# Refining an antibody against a YlxR domain-containing protein

The starting design is an antibody Fv modelled against a bacterial YlxR domain-containing protein. All structures and binding effects described here come from prediction, not measurement.

Target: MAQKLHQPIRMCVVCRERFAQVGLLRLQCRNGKLEPYGKEGRSFYMCRSCIEHKKTPGQLSRQCKSGATVELMNRLKEIIVNDG

Starting design: VH: QVQLLESGGKLVKPGGSLRLSCAASGFTFSLYGMIWIRQAPGKGLEWISYISARGKKTIYADSLMGRFTISRDNAKNSLYLQMNSLRTEDTAVYYCARVFGYQLVDGDFIYNVDHWGQGTLVTVSS VL: DIVMTQSPLSLPVTPGEPASISCRSSQSLLHSDGKTSLEWYLQKPGQSPQLLIYLASVRASGVPDRFSGSGSGTDFTLKISRVEAEDAGVYYCMQTRQLPFTFGGGTKVEIK

Predicted structure:
């Protein structure tokens, strides 16, 4: 029997599809602000195709317990762009 | 559907200049970094240049010796490569490719080159 | 620059048999969160390269499950569990750990 490497499966909070955890964005909210996951606390997962999904602002609002959806979306975009 | 289409490849003489274009569609162009890669006939792949999603960071292969300039116009969903002082060893198929990326908590950045264009042939010959 | 070394250079394979391609990097491709920035591409004759595997082990969308990637750090393997005729072409590894991105020299898979 071949030994399988550990590949946990997680659900994208937006589309609710399942993916290998390593292929997902892993995010957290601290004090109502979206950021990449650190080392502790509750995290959630989002697939790459959902960055611009119409439901994403509402899901970020739910996950961060914040109504500042424009600010949350701007923060998500800053996590993705690499402009220094 | 993500699409990348290069254009502008043609025959040029050594010492000449050429501008390549890459038209992007099917995604929000301003969220993605972009790269140029080339492949000389019968040879492997060589990365040429990177430009960040909003154009603030550009990086070039040392072998280009400042002869090429990458740029983008996010309003036109277009990526460009200006090639100057062309040499016969620049003969290749030139590809544009899309780079998905995201920041880690420690400030490091993960890149994934996930879509390639079809390529455009540049021939540098007398 | 991170040097990528691929082996073998040429791999003749009988249809239905497994195939294995090796890639080594001159320095670690590991990030602090445990992810590994190694990608595999297939370039079929007359086509542009297409992504097979990213982050060392994640299959890209639409890639058959007969393709698998493994490895961490500096040693990586692409496996094809049962080679099919459509799998012929040149396979490249590429590191995306840091710029400049660098490619392996390629492995030509030929169907016998």

Numbering is sequential along each chain. The heavy-chain CDR-H3 loop sets Phe100 against target Leu25, Arg48, Ile51 and Ile80, and Phe109 against target Ile80, Val81 and Asn82. CDR-H2 gathers around target Asp83, CDR-H1 reaches target Glu52, and light-chain CDR-L1 and CDR-L2 meet target Val22. Each step modifies the baseline, meaning the best design so far, and only improvements carry forward.

## Step 1

Changing heavy-chain Leu104 to Ile and light-chain Lys35 to Arg makes the predicted binding superior to that of the starting design. Residue 104 still only grazes target Pro36. Arg35, like the lysine, rests on target Val22 and hydrogen-bonds to the backbone of Val22 and Leu24. Heavy-chain Arg54 trades its salt bridge to target Asp83 for packing on Val81. These contacts do not clearly explain the gain. Both substitutions enter the baseline.

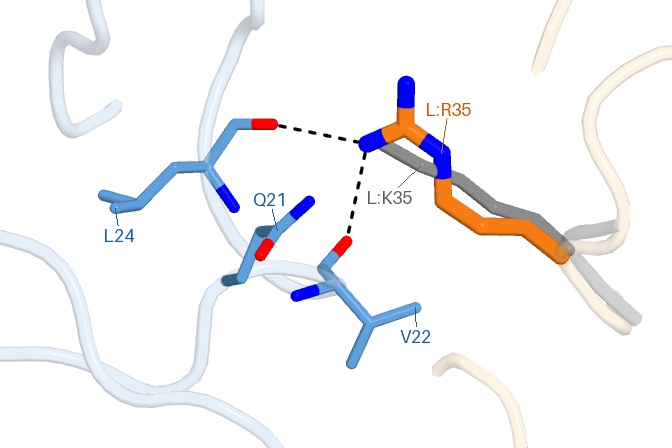
Light-chain Lys35 to Arg, with the old side chain gray, the new one orange, and target Gln21, Val22 and Leu24 blue. Here and below, any dashes link polar atoms that lie close in one sampled model; the text counts only contacts that most of the models share.

## Step 2

Substituting heavy-chain Ser52 to Leu and Ala53 to Arg appears, in the model, to impair binding. Arg53 reaches target Lys77 and Ile80 through Asn82, and new backbone hydrogen bonds form nearby. However, residues 52 and 53 both lose hydrogen bonds to target Asp83, and some packing disappears elsewhere. These losses may outweigh the additions.

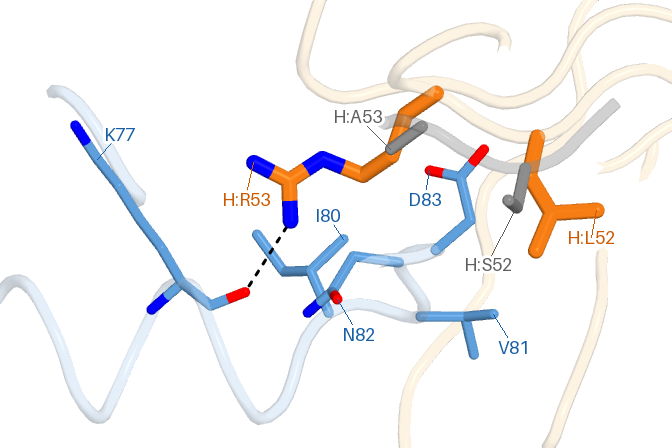
Heavy-chain Ser52 to Leu and Ala53 to Arg, beside target Lys77 and Ile80 through Asp83.

## Step 3

Heavy-chain Thr28 to His, Ala53 to Lys and Gln103 to Ile yield a binder expected to grip far less firmly than the baseline. His28 touches target Glu52 without threonine's hydrogen bond, and Lys53 loses a backbone hydrogen bond to target Asp83. Ile103 keeps its backbone bond to target Ile79 but stops packing against Pro36 and Ile79. Any of these losses could contribute.

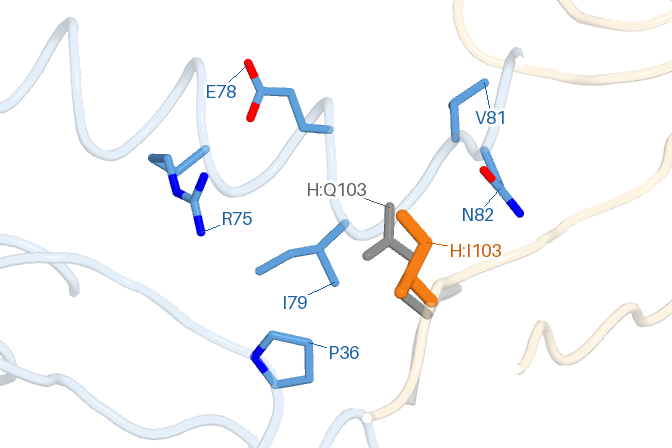
Heavy-chain Gln103 to Ile, near target Pro36, Glu78 and Ile79.

## Step 4

The model suggests that heavy-chain Ser30 to Asn and light-chain Arg59 to Leu leave affinity about where it was. Residue 30 only brushes target Val81 in either form, and residue 59 makes no lasting contact, which probably explains the tolerance. Neither substitution is kept.

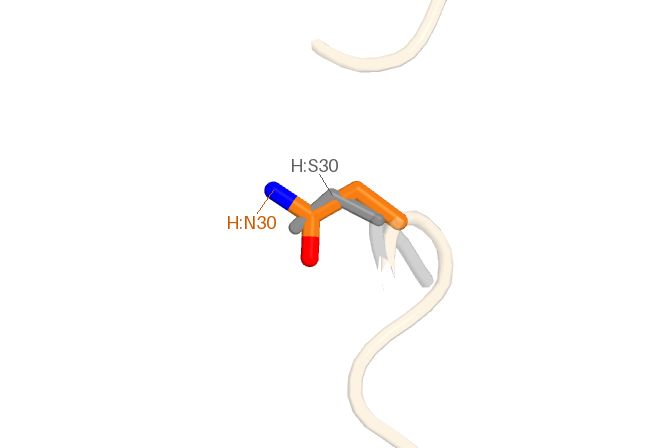
Heavy-chain Ser30 to Asn, with no target residue close enough to draw.

## Step 5

Heavy-chain Asp114 to Leu with light-chain Arg35 to Leu seems to hurt predicted binding severely. The first removes a salt bridge to target Arg48. The second preserves packing on target Val22 but removes the hydrogen bonds to the Val22 and Leu24 backbone. Leucine offers neither charge nor side-chain hydrogen bonding, so both losses are plausible causes. A restored salt bridge between heavy-chain Arg54 and target Asp83 does not compensate.

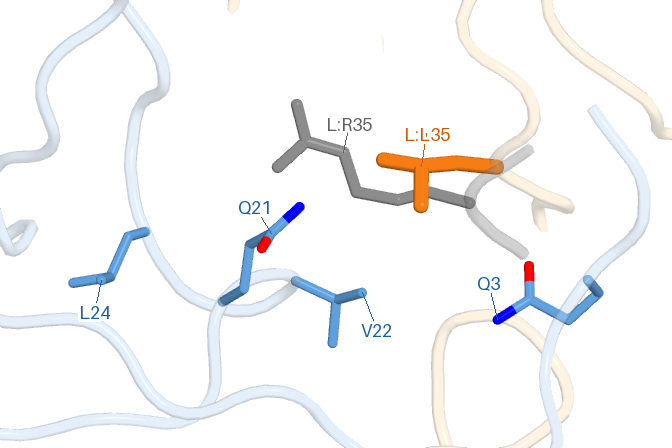
Light-chain Arg35 to Leu, near target Gln21, Val22 and Leu24.

## Step 6

For heavy-chain Gln103 to Arg, Val105 to Ala and Phe109 to Trp, the computed verdict is a more stable complex. The larger Trp109 ring retains contact with target Ile80, Val81 and Asn82 and adds Ile79. Arg103 keeps its backbone bond to target Ile79 but stops packing on Pro36, while Ala105 only skims target Gly38. Light-chain Ser57 gains a backbone hydrogen bond to target Gln7. Broader hydrophobic coverage by tryptophan is a reasonable explanation, though its effect is not isolated. All three substitutions carry forward.

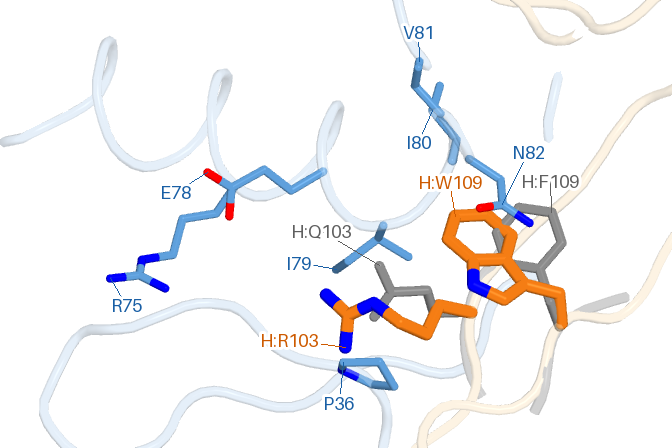
Heavy-chain Phe109 to Trp and Gln103 to Arg, with target Pro36 and Glu78 through Asn82.

## Step 7

Heavy-chain Ser30 to Leu and light-chain Val58 to Thr make the design inferior to the baseline in predicted binding. Leu30 remains peripheral. Thr58 resembles valine in shape but replaces a methyl with a hydroxyl, and it scarcely meets target Val22. This lost packing may be the cost, along with the lost backbone bond between light-chain Ser57 and target Gln7.

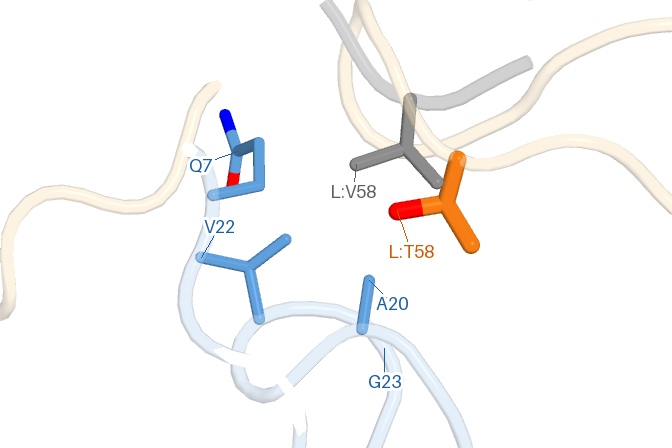
Light-chain Val58 to Thr, near target Gln7, Val22 and Gly23.

## Step 8

Heavy-chain Arg103 to Asn and light-chain Ser57 to Arg appear to impair modelled binding. Asn103 preserves the contacts with target Ile79, whereas Arg57 loses serine's hydrogen bonds to target Gln7. This points toward position 57, where a short hydroxyl side chain seems to suit the target amide.

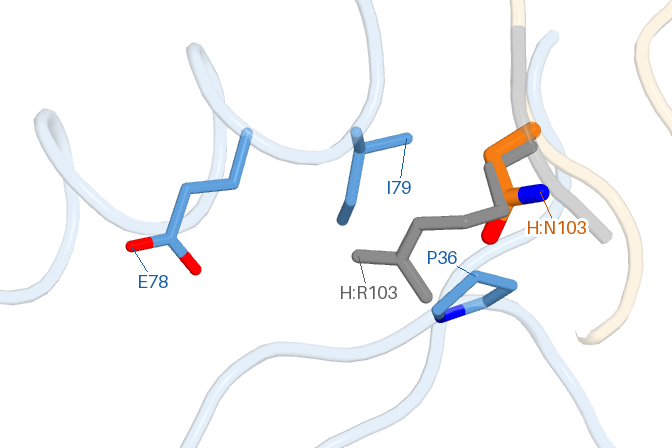
Heavy-chain Arg103 to Asn, beside target Pro36, Glu78 and Ile79.

## Step 9

Heavy-chain Arg103 to Tyr and Ile104 to Leu yield a binder predicted to hold the target less firmly. Tyr103 retains the contacts with target Ile79 and adds packing on Pro36, which residue 104 still only grazes. The contacts leave this decline unexplained.

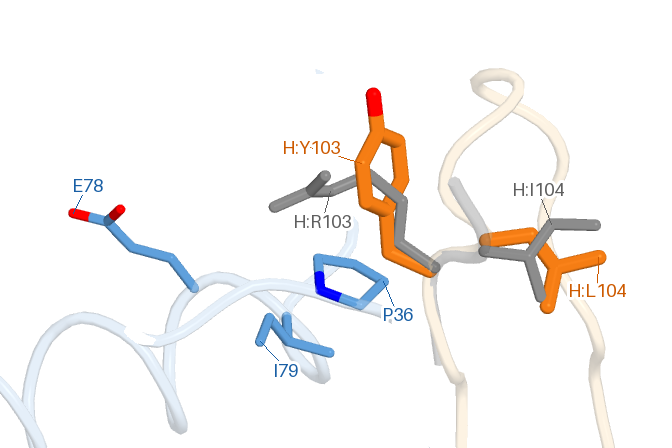
Heavy-chain Arg103 to Tyr and Ile104 to Leu, beside target Pro36, Glu78 and Ile79.

## Step 10

With heavy-chain Tyr50 to His and Phe100 to His, plus light-chain Ser32 to Arg, the model suggests lower affinity. Residues 50 and 32 have little or no target contact. His100 hydrogen-bonds to target Arg48 but gives up Leu25, Ile51 and Ile80, suggesting that a smaller, polar ring covers this hydrophobic patch poorly. Light-chain Ser57 also loses its backbone bond to target Gln7.

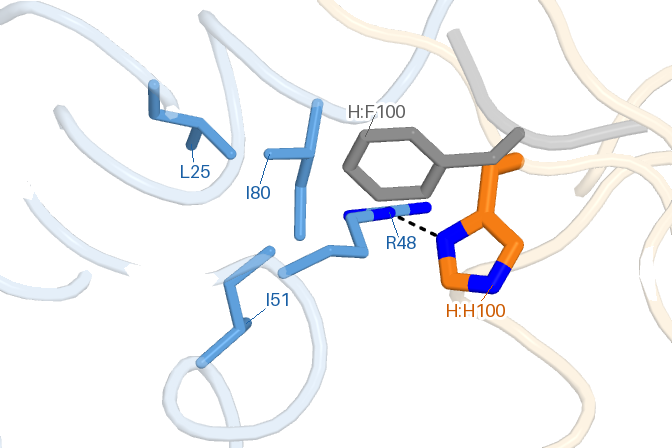
Heavy-chain Phe100 to His, among target Leu25, Arg48, Ile51 and Ile80.

## Step 11

Heavy-chain Gly55 to His with light-chain Tyr54 to Phe seems to matter little for predicted binding. His55 stays at the fringe of target Asp83. Phe54, a framework residue, gains packing on target Arg48, while light-chain Leu55 loses packing on target Val22, perhaps an even exchange. The baseline stands.

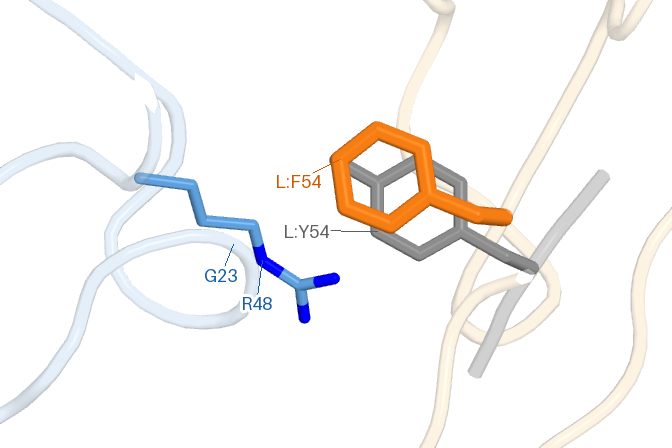
Light-chain Tyr54 to Phe, near target Gly23 and Arg48.

## Step 12

For heavy-chain Gly101 to Phe and Tyr102 to Lys, plus light-chain Ser57 to Tyr, the computed verdict is strong destabilization of binding. The variant cannot be placed reliably on the target, so its contacts are unknown. In the baseline, Gly101 lies beside target Ile79 and Ile80, Tyr102 rests on target Leu25, and Ser57 bonds to target Gln7. Crowding by the new rings or loss of those interactions could be responsible.

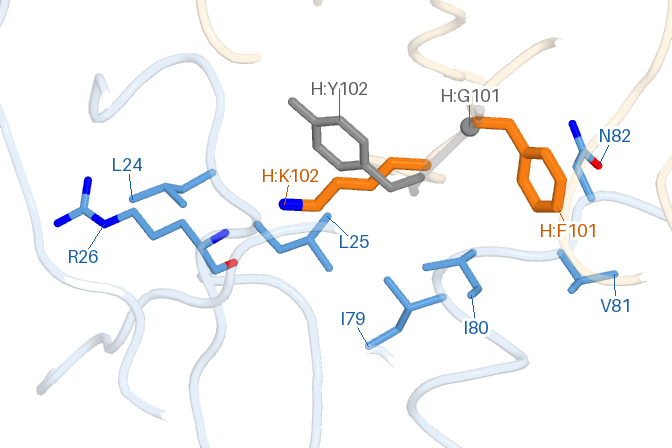
Heavy-chain Gly101 to Phe and Tyr102 to Lys, overlaid on the baseline pose near target Leu25, Ile79 and Ile80.

## Step 13

Heavy-chain Ser52 to His and light-chain Val58 to Asn are expected to make an inferior binder. His52 lies against target Asn82 and Asp83 but lacks serine's hydrogen bond to Asp83, and polar Asn58 gives up close packing on target Val22. Backbone bonds from heavy-chain Ala53 and light-chain Ser57 to the target also disappear. Both sites plausibly contribute.

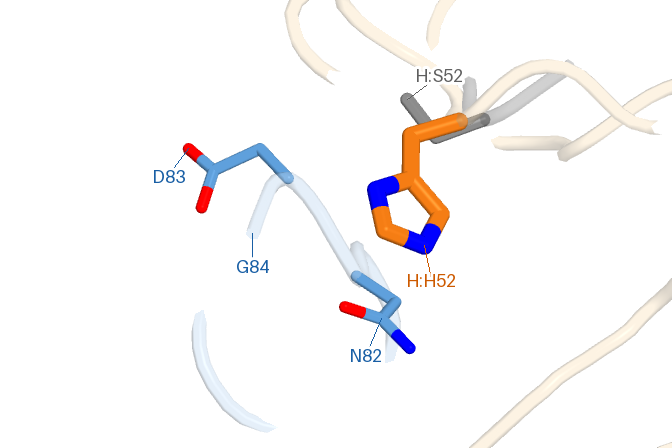
Heavy-chain Ser52 to His, beside target Asn82, Asp83 and Gly84.

## Step 14

Heavy-chain Ser52 to Gly and Phe100 to Tyr appear to weaken computed binding. Glycine has no hydroxyl to offer target Asp83, although neighbouring CDR-H2 residues gain contacts. Tyr100 keeps target Arg48 and Ile51 but loses Leu25 and Ile80, possibly because its hydroxyl fits this nonpolar surface poorly.

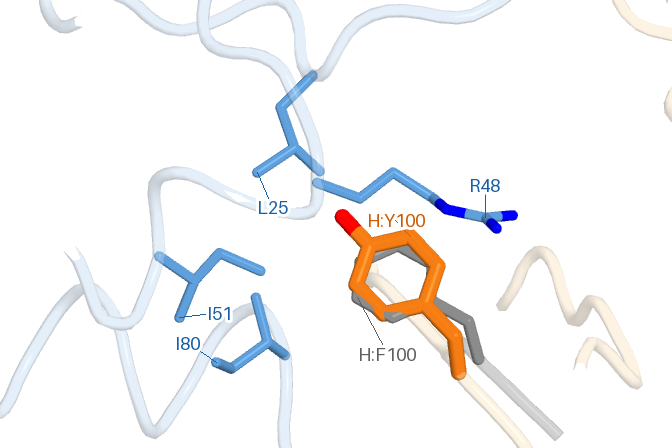
Heavy-chain Phe100 to Tyr, among target Leu25, Arg48, Ile51 and Ile80.

## Step 15

Heavy-chain Gly101 to Ser and light-chain Leu99 to Phe yield a binder predicted to grip more firmly. Ser101 adds a hydrogen bond to the backbone of target Ile80, although heavy-chain Leu31 loses packing there and heavy-chain Ala53 loses its bond to target Asp83. Residue 99 makes no lasting target contact in either form. Serine is therefore the likelier contributor, but an indirect effect of Phe99 remains possible. Both join the baseline.

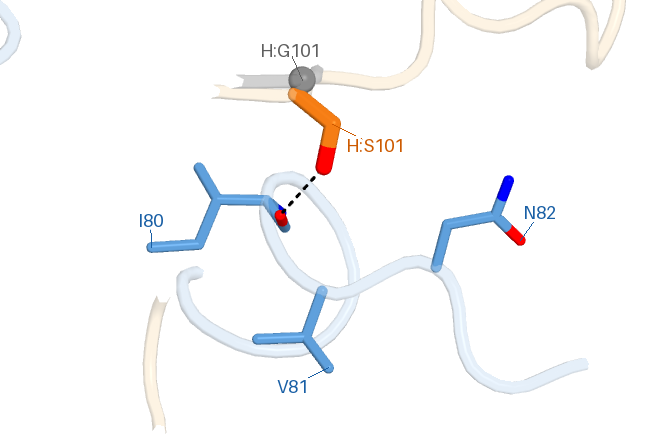
Heavy-chain Gly101 to Ser, beside target Ile80, Val81 and Asn82.

## Step 16

The model suggests that light-chain Tyr54 to Leu and Ser57 to Thr leave affinity roughly unchanged. Residue 54 remains marginal to the interface. Thr57 loses the backbone bond to target Gln7 but keeps a side-chain hydrogen bond, which may suffice. Neither substitution is retained.

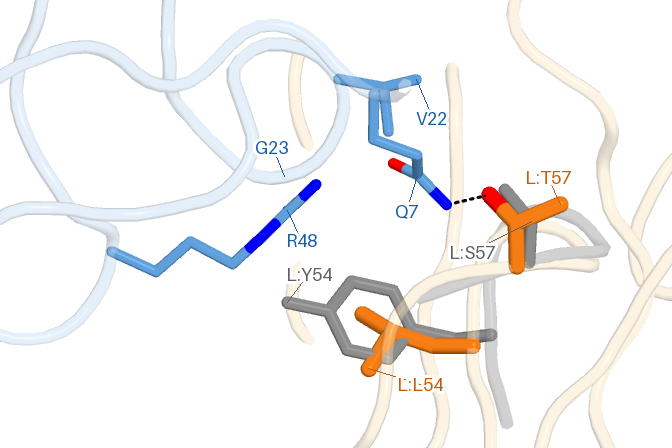
Light-chain Ser57 to Thr and Tyr54 to Leu, near target Gln7, Val22 and Arg48.

## Step 17

Heavy-chain Ser101 to Asn with Asp114 to Pro seems to hurt predicted binding. Asn101 preserves the hydrogen bond to target Ile80. Pro114 cannot form the salt bridge to target Arg48, and heavy-chain Asn112 stops packing on that arginine. The missing charge pair is the likelier cause, and contacts gained elsewhere do not offset it.

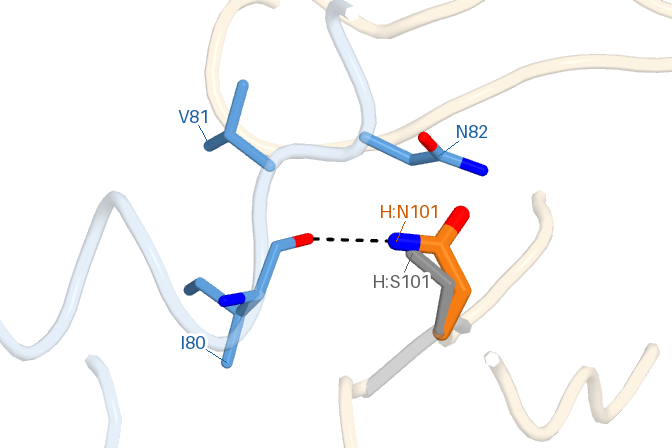
Heavy-chain Ser101 to Asn, beside target Ile80, Val81 and Asn82.

## The resulting design

The best design comes from step 15. It has a confidently modelled interface and is predicted to bind far better than the start. It carries heavy-chain Gly101 to Ser, Gln103 to Arg, Leu104 to Ile, Val105 to Ala and Phe109 to Trp, with light-chain Lys35 to Arg and Leu99 to Phe.

Final design: VH: QVQLLESGGKLVKPGGSLRLSCAASGFTFSLYGMIWIRQAPGKGLEWISYISARGKKTIYADSLMGRFTISRDNAKNSLYLQMNSLRTEDTAVYYCARVFSYRIADGDWIYNVDHWGQGTLVTVSS VL: DIVMTQSPLSLPVTPGEPASISCRSSQSLLHSDGRTSLEWYLQKPGQSPQLLIYLASVRASGVPDRFSGSGSGTDFTLKISRVEAEDAGVYYCMQTRQFPFTFGGGTKVEIK

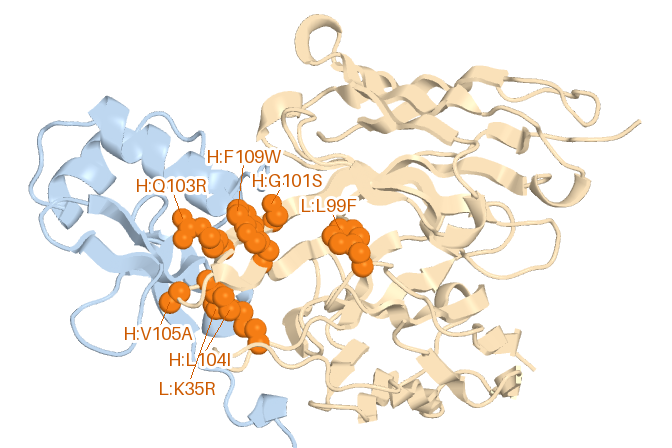
The final complex, with the target pale blue, the binder pale orange and the substituted side chains as orange spheres.

## What the predictions favor

Because the substitutions come in groups, preferences at single positions are inferences. The predictions favor aromatic coverage of the target's hydrophobic surface: heavy-chain Phe100 against target Leu25, Ile51 and Ile80, heavy-chain Tyr102 on target Leu25, and heavy-chain Trp109 along target Ile79 through Asn82. Alongside them, the small, polar heavy-chain Ser101 and the backbone of heavy-chain Arg103 hydrogen-bond to the target backbone.

Around this core, they favor matched polar partners. On the heavy chain, these are an acid at 114 for target Arg48 and small hydroxyl side chains at 28 and 52 for target Glu52 and Asp83. On the light chain, they are Arg35 for the backbone of target Val22 and Leu24, and Ser or Thr at 57 for target Gln7, with nonpolar light-chain Val58 nearby.

The changes to avoid are more polar rings at heavy-chain 100, long basic side chains at heavy-chain 53, bulk at heavy-chain 52 or light-chain 57, and nonpolar replacements for heavy-chain Asp114 or light-chain Arg35.